# Side-chain recognition in a minibinder for enamine/imine deaminase

The target is enamine/imine deaminase.

Target sequence: MPRETITTSEAPSSPLYSQAVRAGNHIYVSGTVGVDISTGKLAGESIQEQTHQALANCETILKAAGSGLNDLVEIGVLLARPEDFAGFNEEYARWFPSDPPARYVAKLGVELPGILISIRATAVTA

Starting minibinder: SNRFLRRLVREMLGSPPKAWLQFGEFSNEEIEELYELLREEGFSLKEEEREDEEGNEWLVVFASGRFIVNLFIRRAGEDRWIVMIVRVIRQ

Co-folded model of the target and the binder:
């Protein structure tokens, strides 16, 4: 089955990986960090601010694929600091108040400057 | 000269996205060469130190020119730096 690369100028982009790849009715969204594309900076120093921006960037990529957060079946979360789990959940819960996708949370093994969170996701469409 | 760094800068400045991200691991010498290449492209560099509530330090270099290039830099060893590069289109 052929793959389709999903690209949008409205979310952070890297030459190292695709923002997302579609294969049939499955969309695989790459690990996305909380960079604000209007400033080129992390959205803030708190886990809540970076979670918000990372989810917003993921949503933007999903929309470019003709999808949205409601199509998510799985979300993978990597946290740089274990103590951020509660603050992450506080923000996360605002985005998925009902019928949340399957989820894992794990430690981010790469120490990237200032980055607290990376979020990958899988969506399934009709 | 470092052909990888020259290609990286060329891709950074020539890529179409509004916000272009790249991650790298650099030696002291490679950081210096990256700065030199950005200056050759007309960028002015300004360095600021950052510290989170836990005392973890990182460096932000603001390179201003026809784009904004932010380098987020953390020491990972005696001659090893982890860098996130974010190039954004002005306005």
């Amino acid at each position: 089955m052929p793959r389709e690369t999903i690209t949008t100028s409205e979310a952070p982009s890297s030459p190292l990986y695709s923002q997302a790849v579609r294969a049939g009715n499955h969309i695989y969204v790459s690990g996305t960090v909380g960079v604000d594309i209007s400033t080129g900076k992390l959205a803030g120093e708190s886990i809540q601010e970076q979670t918000h921006q990372a989810l917003a960037n993921c949503e933007t990529i999903l929309k470019a694929a003709g999808s949205g957060l409601n199509d998510l079946v799985e979300i993978g979360v990597l946290l740089a600091r274990p103590e951020d789990f509660a603050g992450f959940n506080e923000e996360y819960a605002r985005w998925f108040p009902s019928d949340p996708p399957a989820r894992y949370v794990a430690k981010l093994g790469v120490e990237l400057p200032g980055i607290l969170i990376s979020i990958r996701a899988t969506a399934v469409t009709a | 000269s470092n052909r990888f760094l020259r290609r990286l800068v060329r891709e950074m400045l020539g890529s179409p996205p509004k916000a272009w991200l790249q991650f790298g691991e650099f030696s002291n010498e490679e950081i210096e060469e990256l700065y030199e290449l950005l200056r050759e492209e007309g960028f002015s560099l300004k360095e600021e130190e950052r510290e989170d509530e836990e005392g973890n330090e990182w460096l932000v270099v603001f390179a201003s020119g026809r784009f904004i290039v932010n380098l987020f830099i953390r020491r990972a060893g005696e001659d090893r730096w982890i860098v996130m590069i974010v190039r954004v289109i002005r306005q």

All structures and binding effects described here are computed predictions, not experimental measurements.

## The binder's sheet and the target's loops

The mutant K18Y/F62A/N70Y is strongly disfavored by the calculation relative to the starting design, the initial baseline. Originally, binder Lys18 forms a salt bridge with target Glu10, Phe62 rests against target Lys41, and Asn70 hydrogen-bonds to the target backbone at Thr39 and Gly40. The mutant cannot be placed reliably, and no single substitution can be blamed.

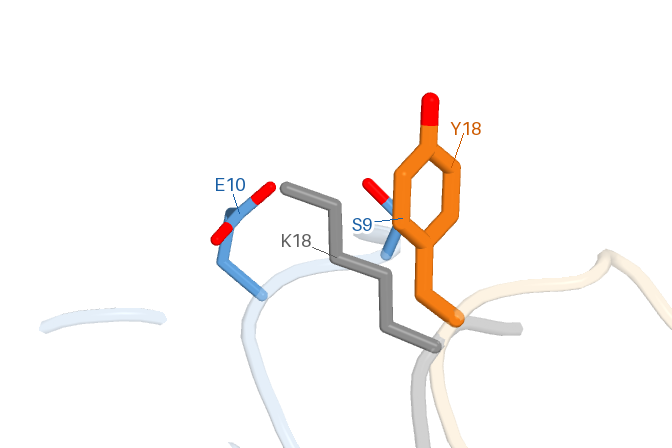
K18Y beside target Ser9 and Glu10, with the old side chain gray, the new one orange and target residues blue. The close-ups each come from a single predicted structure, whose polar contacts are dashed; the description keeps to bonds found in a majority of the models.

Q22M, in the binder's first strand, gives a better predicted binder and becomes the baseline. Gln22 contacts target Leu16, whereas Met22 also reaches Pro15. A flexible, nonpolar side chain probably suits this hydrophobic pair better than an amide does.

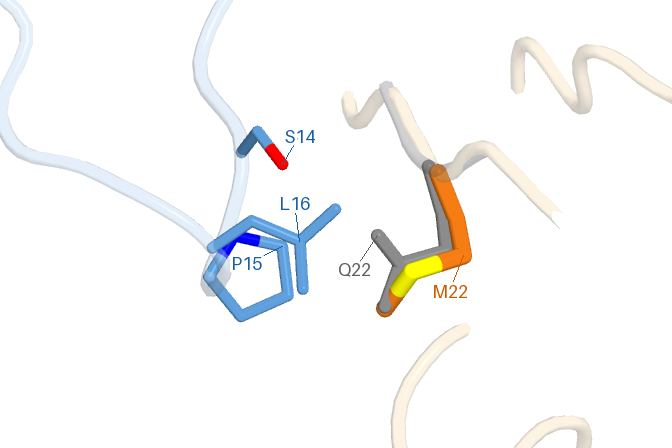
Q22M with target Ser14, Pro15 and Leu16.

For the neighboring L21M, the predicted effect is strongly negative. Like leucine, binder Met21 contacts target Pro12 and hydrogen-bonds through its backbone to Ser13 and Ser14. It also reaches target Val33, while binder Glu54 loses contact with target Glu83. These small changes do not explain the penalty.

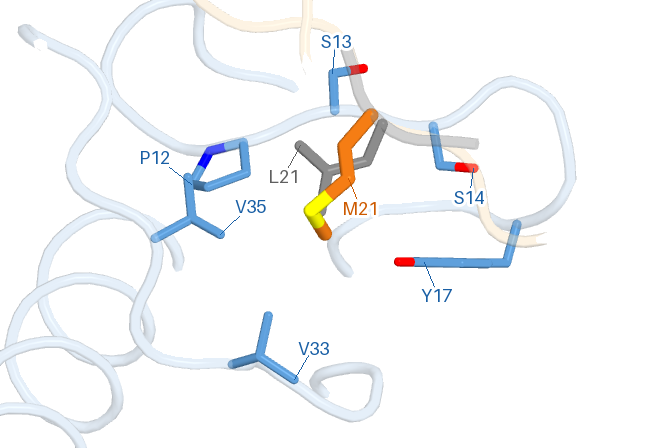
L21M among target Pro12, Ser13, Ser14 and Val33.

N70Q, in the fourth strand, is computed to be highly unfavorable. Glutamine retains the amide with which binder Asn70 bonds to the backbone of target Thr39 and Gly40, yet no dependable binding geometry emerges. The extra methylene may carry that amide out of hydrogen-bonding position.

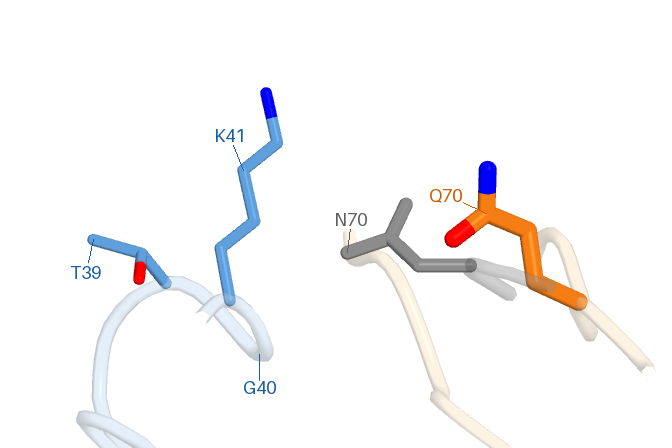
N70Q beside target Thr39, Gly40 and Lys41.

A19Y/L21I/E53W is a much poorer predicted binder. In the baseline, binder Ala19 and Leu21 pair with the backbone of target Ser13, while Glu53 only grazes target Arg81. A bulky ring or a β-branched side chain might disturb that pairing, but the mutant's placement is too uncertain to tell.

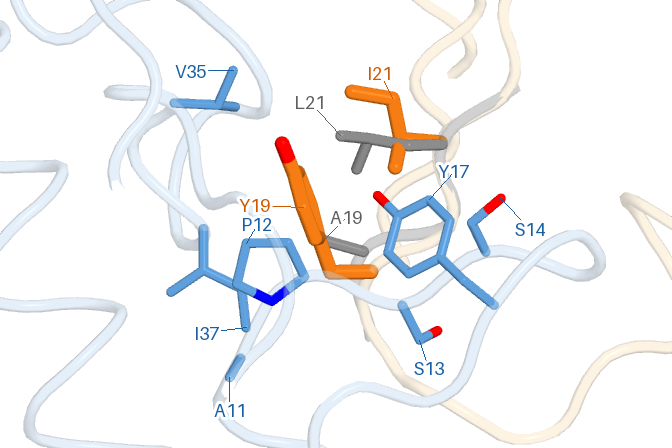
A19Y and L21I near target Pro12, Ser13, Ser14 and Ile37.

## Around target Leu112 and Pro113

The calculation disfavors V60A/R74L. Binder Arg74, in the fourth strand, forms a salt bridge with target Glu111 and a hydrogen bond to its backbone. Leucine gives up both, although it lies against target Glu111, Leu112 and Pro113. Binder position 60 has no consistent target contact with either side chain, so any cost of alanine may arise within the binder's fold.

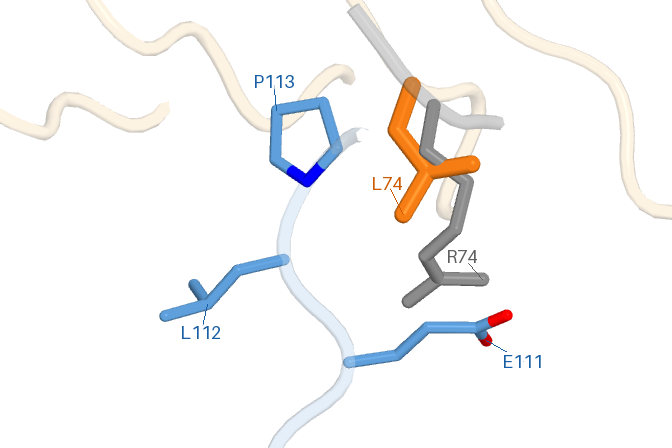
R74L with target Glu111, Leu112 and Pro113.

F23P/E54D/I82L has a large negative predicted effect. Binder Phe23 and Ile82 both contact target Leu112, and neither replacement does. Binder Asp54 remains near the like charge of target Glu83, and the salt bridge from binder Asp52 to target Arg81 disappears. Proline also lacks a backbone NH and could distort the first strand, though the individual costs cannot be separated.

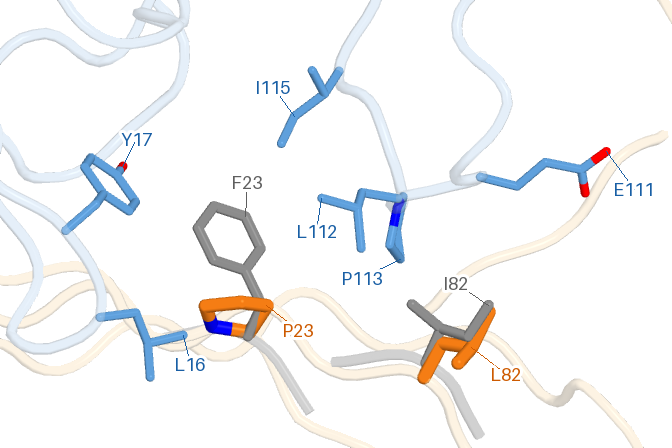
F23P and I82L near target Leu16, Glu111, Leu112 and Pro113.

## The target's N-terminal loop and the flanking contacts

A19V/M22L is strongly disfavored by the calculation. Binder Val19 keeps its backbone pairing with target Ser13 and its contact with Ile37, but Leu22 only brushes target Pro15 and Leu16. The binder shifts, losing its salt bridge to target Arg81. Either branched side chain could be responsible.

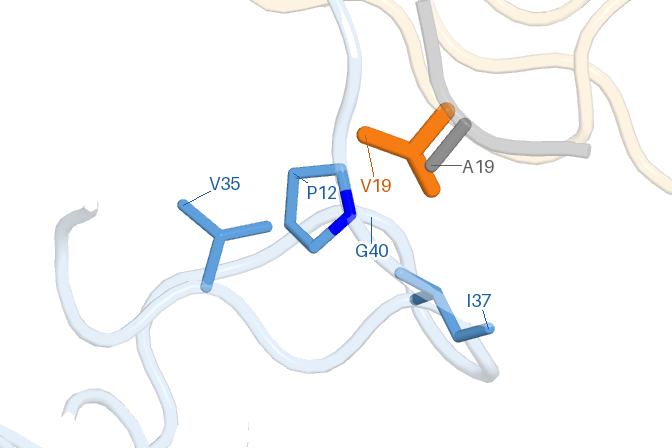
A19V among target Pro12, Val35, Ile37 and Gly40.

P17M, in the loop before the first strand, is computed to be favorable and joins Q22M in the baseline. Binder Pro17 touches only target Ser13, whereas methionine also extends along Thr7, Thr8 and Ser9. The backbone of binder Ala19 gains a further hydrogen bond to target Ser13. Greater reach and a freer backbone may both contribute.

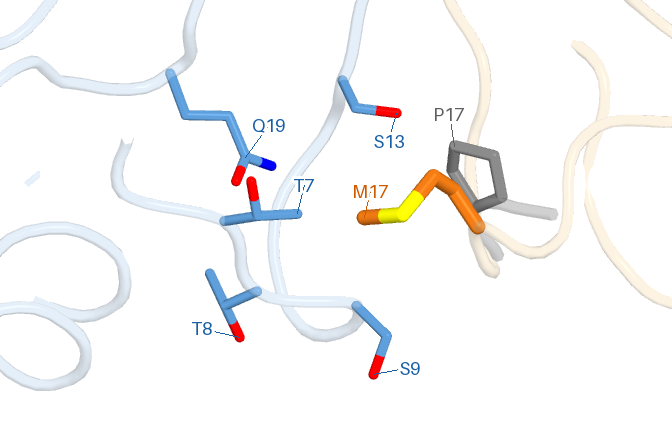
P17M with target Thr7, Thr8, Ser9 and Ser13.

The predicted effect of R74V is neutral, and the baseline stands. In this model binder Arg74 touches target Glu111 and Pro113 without a salt bridge; valine keeps both contacts and adds Leu112. Arginine thus seems dispensable, which suggests that the V60A/R74L penalty comes from Ala60 or from leucine specifically.

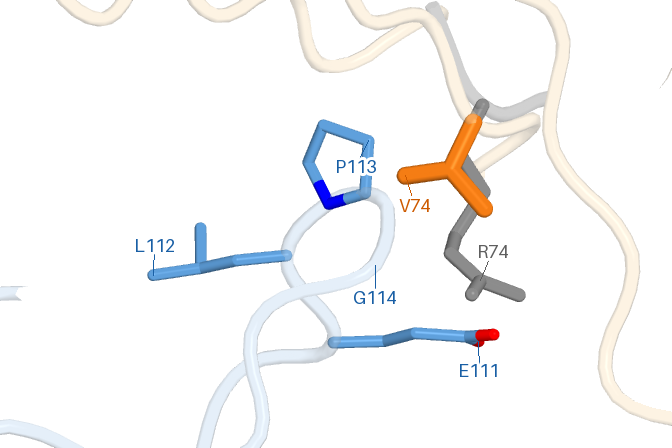
R74V beside target Glu111, Leu112, Pro113 and Gly114.

K18R/E57L is favored by the calculation, and both substitutions are carried forward. Binder Arg18 preserves the salt bridge to target Glu10 and additionally reaches Ile37. In the third strand, Glu57 has no persistent target contact, whereas Leu57 meets target Pro113 as binder Trp58 withdraws. Leucine plausibly suits that nonpolar ring, but its contribution is not isolated. Binder Glu47 also gains a salt bridge to target Lys41.

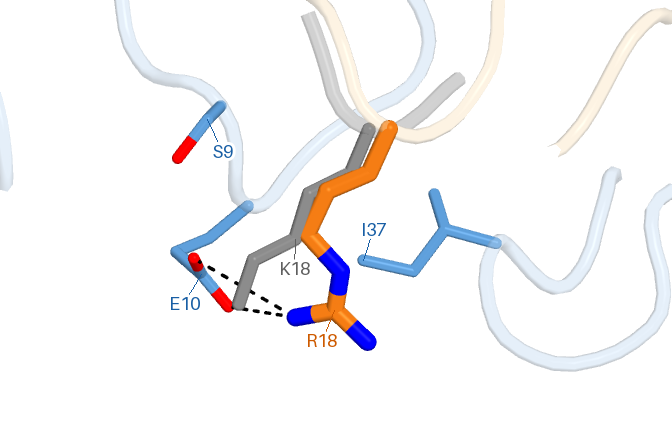
K18R with target Ser9, Glu10 and Ile37.

## Between target Gly40 and Pro113

V86K, in the fifth strand, yields a far poorer predicted binder. Binder Val86 sits against target Gly40, where the absence of a side chain permits close approach. With lysine, no reliable complex is found, perhaps because a long, charged residue has neither room nor adequate solvation there.

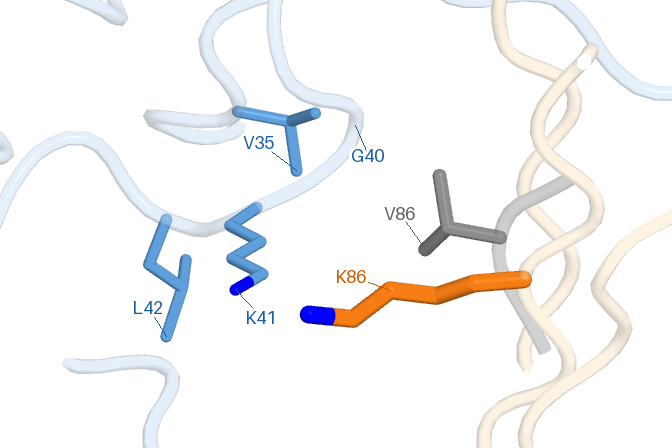
V86K near target Val35, Gly40, Lys41 and Leu42.

E51P/L59V/R74V leaves predicted binding essentially unchanged and is not retained. Binder Pro51 removes a negative charge near target Glu45, Val59 loses leucine's contact with target Lys41, and Val74 gives up the polar bonds that arginine makes to target Glu111 in this baseline. Gains and losses may cancel, or each may be small.

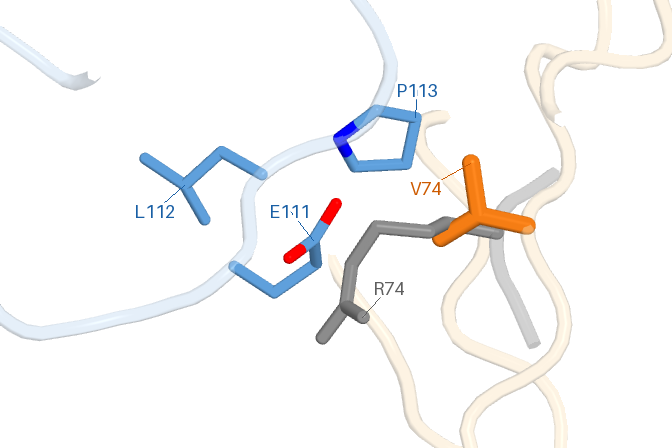
R74V with target Glu111, Leu112 and Pro113.

For F72Y/R74G/R90K the predicted effect is positive, and this mutant becomes the baseline. Binder Tyr72, in the fourth strand, keeps phenylalanine's contacts with target Lys41 and Pro113, adds Leu42, and hydrogen-bonds to the Leu42 backbone. Gly74 scarcely reaches target Pro113, and position 90 makes no lasting contact before or after. The new hydroxyl is the most visible explanation, although it is not tested alone.

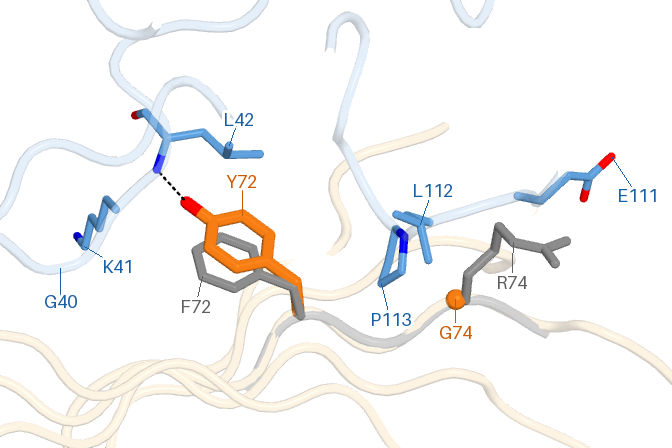
F72Y and R74G among target Lys41, Leu42, Glu111 and Pro113.

## Contacts at target Val33, Leu42 and Glu10

On this baseline, L21M is computed to be neutral and is not adopted. Binder Met21 again retains the backbone hydrogen bonds to target Ser13 and Ser14 and adds Val33. Leu21 has by now lost its contact with target Pro12, so the local fit differs. The contrast with the earlier large penalty suggests dependence on the surrounding design, without revealing the cause.

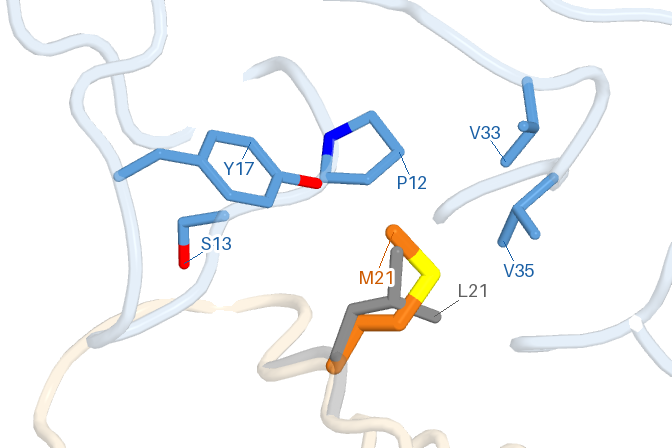
L21M near target Pro12, Ser13 and Val33.

The calculation strongly disfavors F67N/Y72F. Binder Phe72 retains contact with target Pro113 but loses Lys41, Leu42 and the backbone hydrogen bond. The salt bridge from binder Glu47 to target Lys41 and the contact of binder Leu57 with target Pro113 also vanish. This fits a role for the tyrosine hydroxyl, although Asn67, which like Phe67 has no regular target contact, could unsettle the fourth strand.

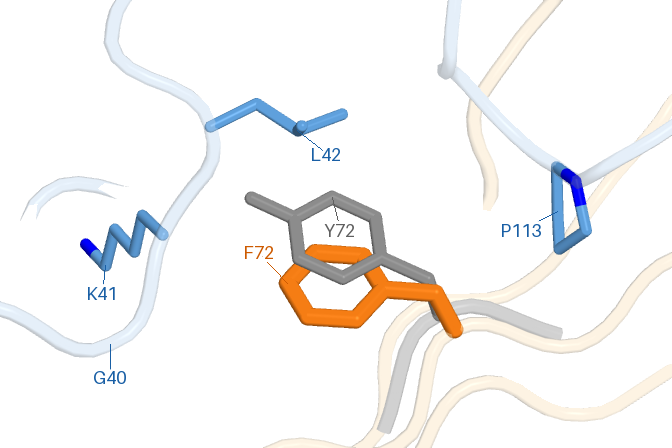
Y72F with target Gly40, Lys41, Leu42 and Pro113.

R18L/E51L is neither a better nor a poorer predicted binder, so the baseline remains. Binder Leu18 still touches target Ser9 but cannot form arginine's salt bridge with Glu10, while Leu51 removes a like charge near target Glu45. The changes may offset each other, or these loop charges may matter little.

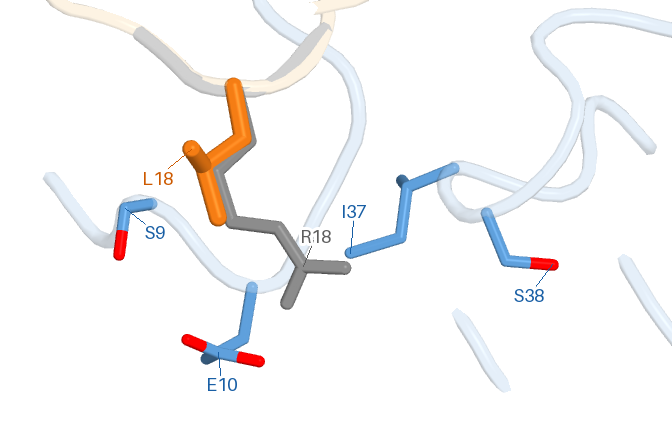
R18L beside target Ser9, Glu10 and Ile37.

## The interface as a whole

The best design carries P17M/K18R/Q22M/E57L/F72Y/R74G/R90K. It is a far better predicted binder than the starting design, and its interface is modelled with confidence.

Final sequence: SNRFLRRLVREMLGSPMRAWLMFGEFSNEEIEELYELLREEGFSLKEEEREDEEGNLWLVVFASGRFIVNLYIGRAGEDRWIVMIVRVIKQ

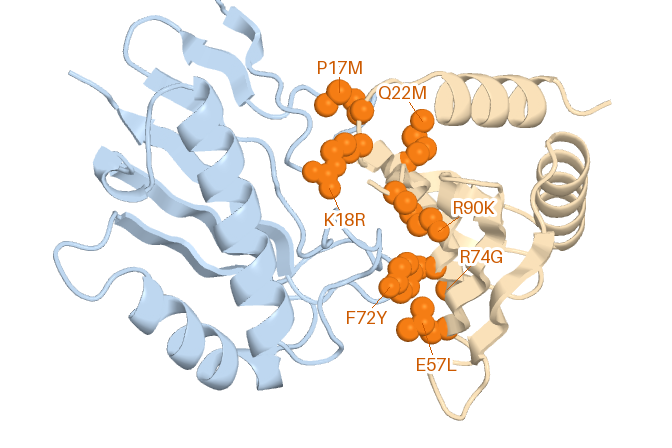
The final complex, with the target pale blue, the binder pale orange and side chains that differ from the start as orange spheres.

The predictions favor a binder that meets this target's loops with nonpolar side chains and hydrogen bonds to their backbone. Along the first strand, binder Ala19 and Leu21 pair with target Ser13. Flexible methionines are preferred on either side, at position 17 against target Thr7 and Ser9 and at position 22 against target Pro15 and Leu16. Binder Phe23, Leu57 and Ile82 supply hydrophobic cover for the target loop from Leu112 to Ile115.

Opposite target Thr39 to Leu42, the calculations favor the short amide of binder Asn70, a compact nonpolar residue such as Val86, and probably a tyrosine at position 72 whose hydroxyl can reach the backbone. The salt bridges from binder positions 18 and 74 appear less important, and position 74 tolerates valine or, alongside Tyr72, glycine.

The clearest predicted liabilities are a longer amide at binder position 70 and lysine at position 86. Methionine at position 21 is neutral at best. Larger residues at position 19, leucine at 22 and proline at 23 also warrant caution, though the evidence against them comes only from combined substitutions.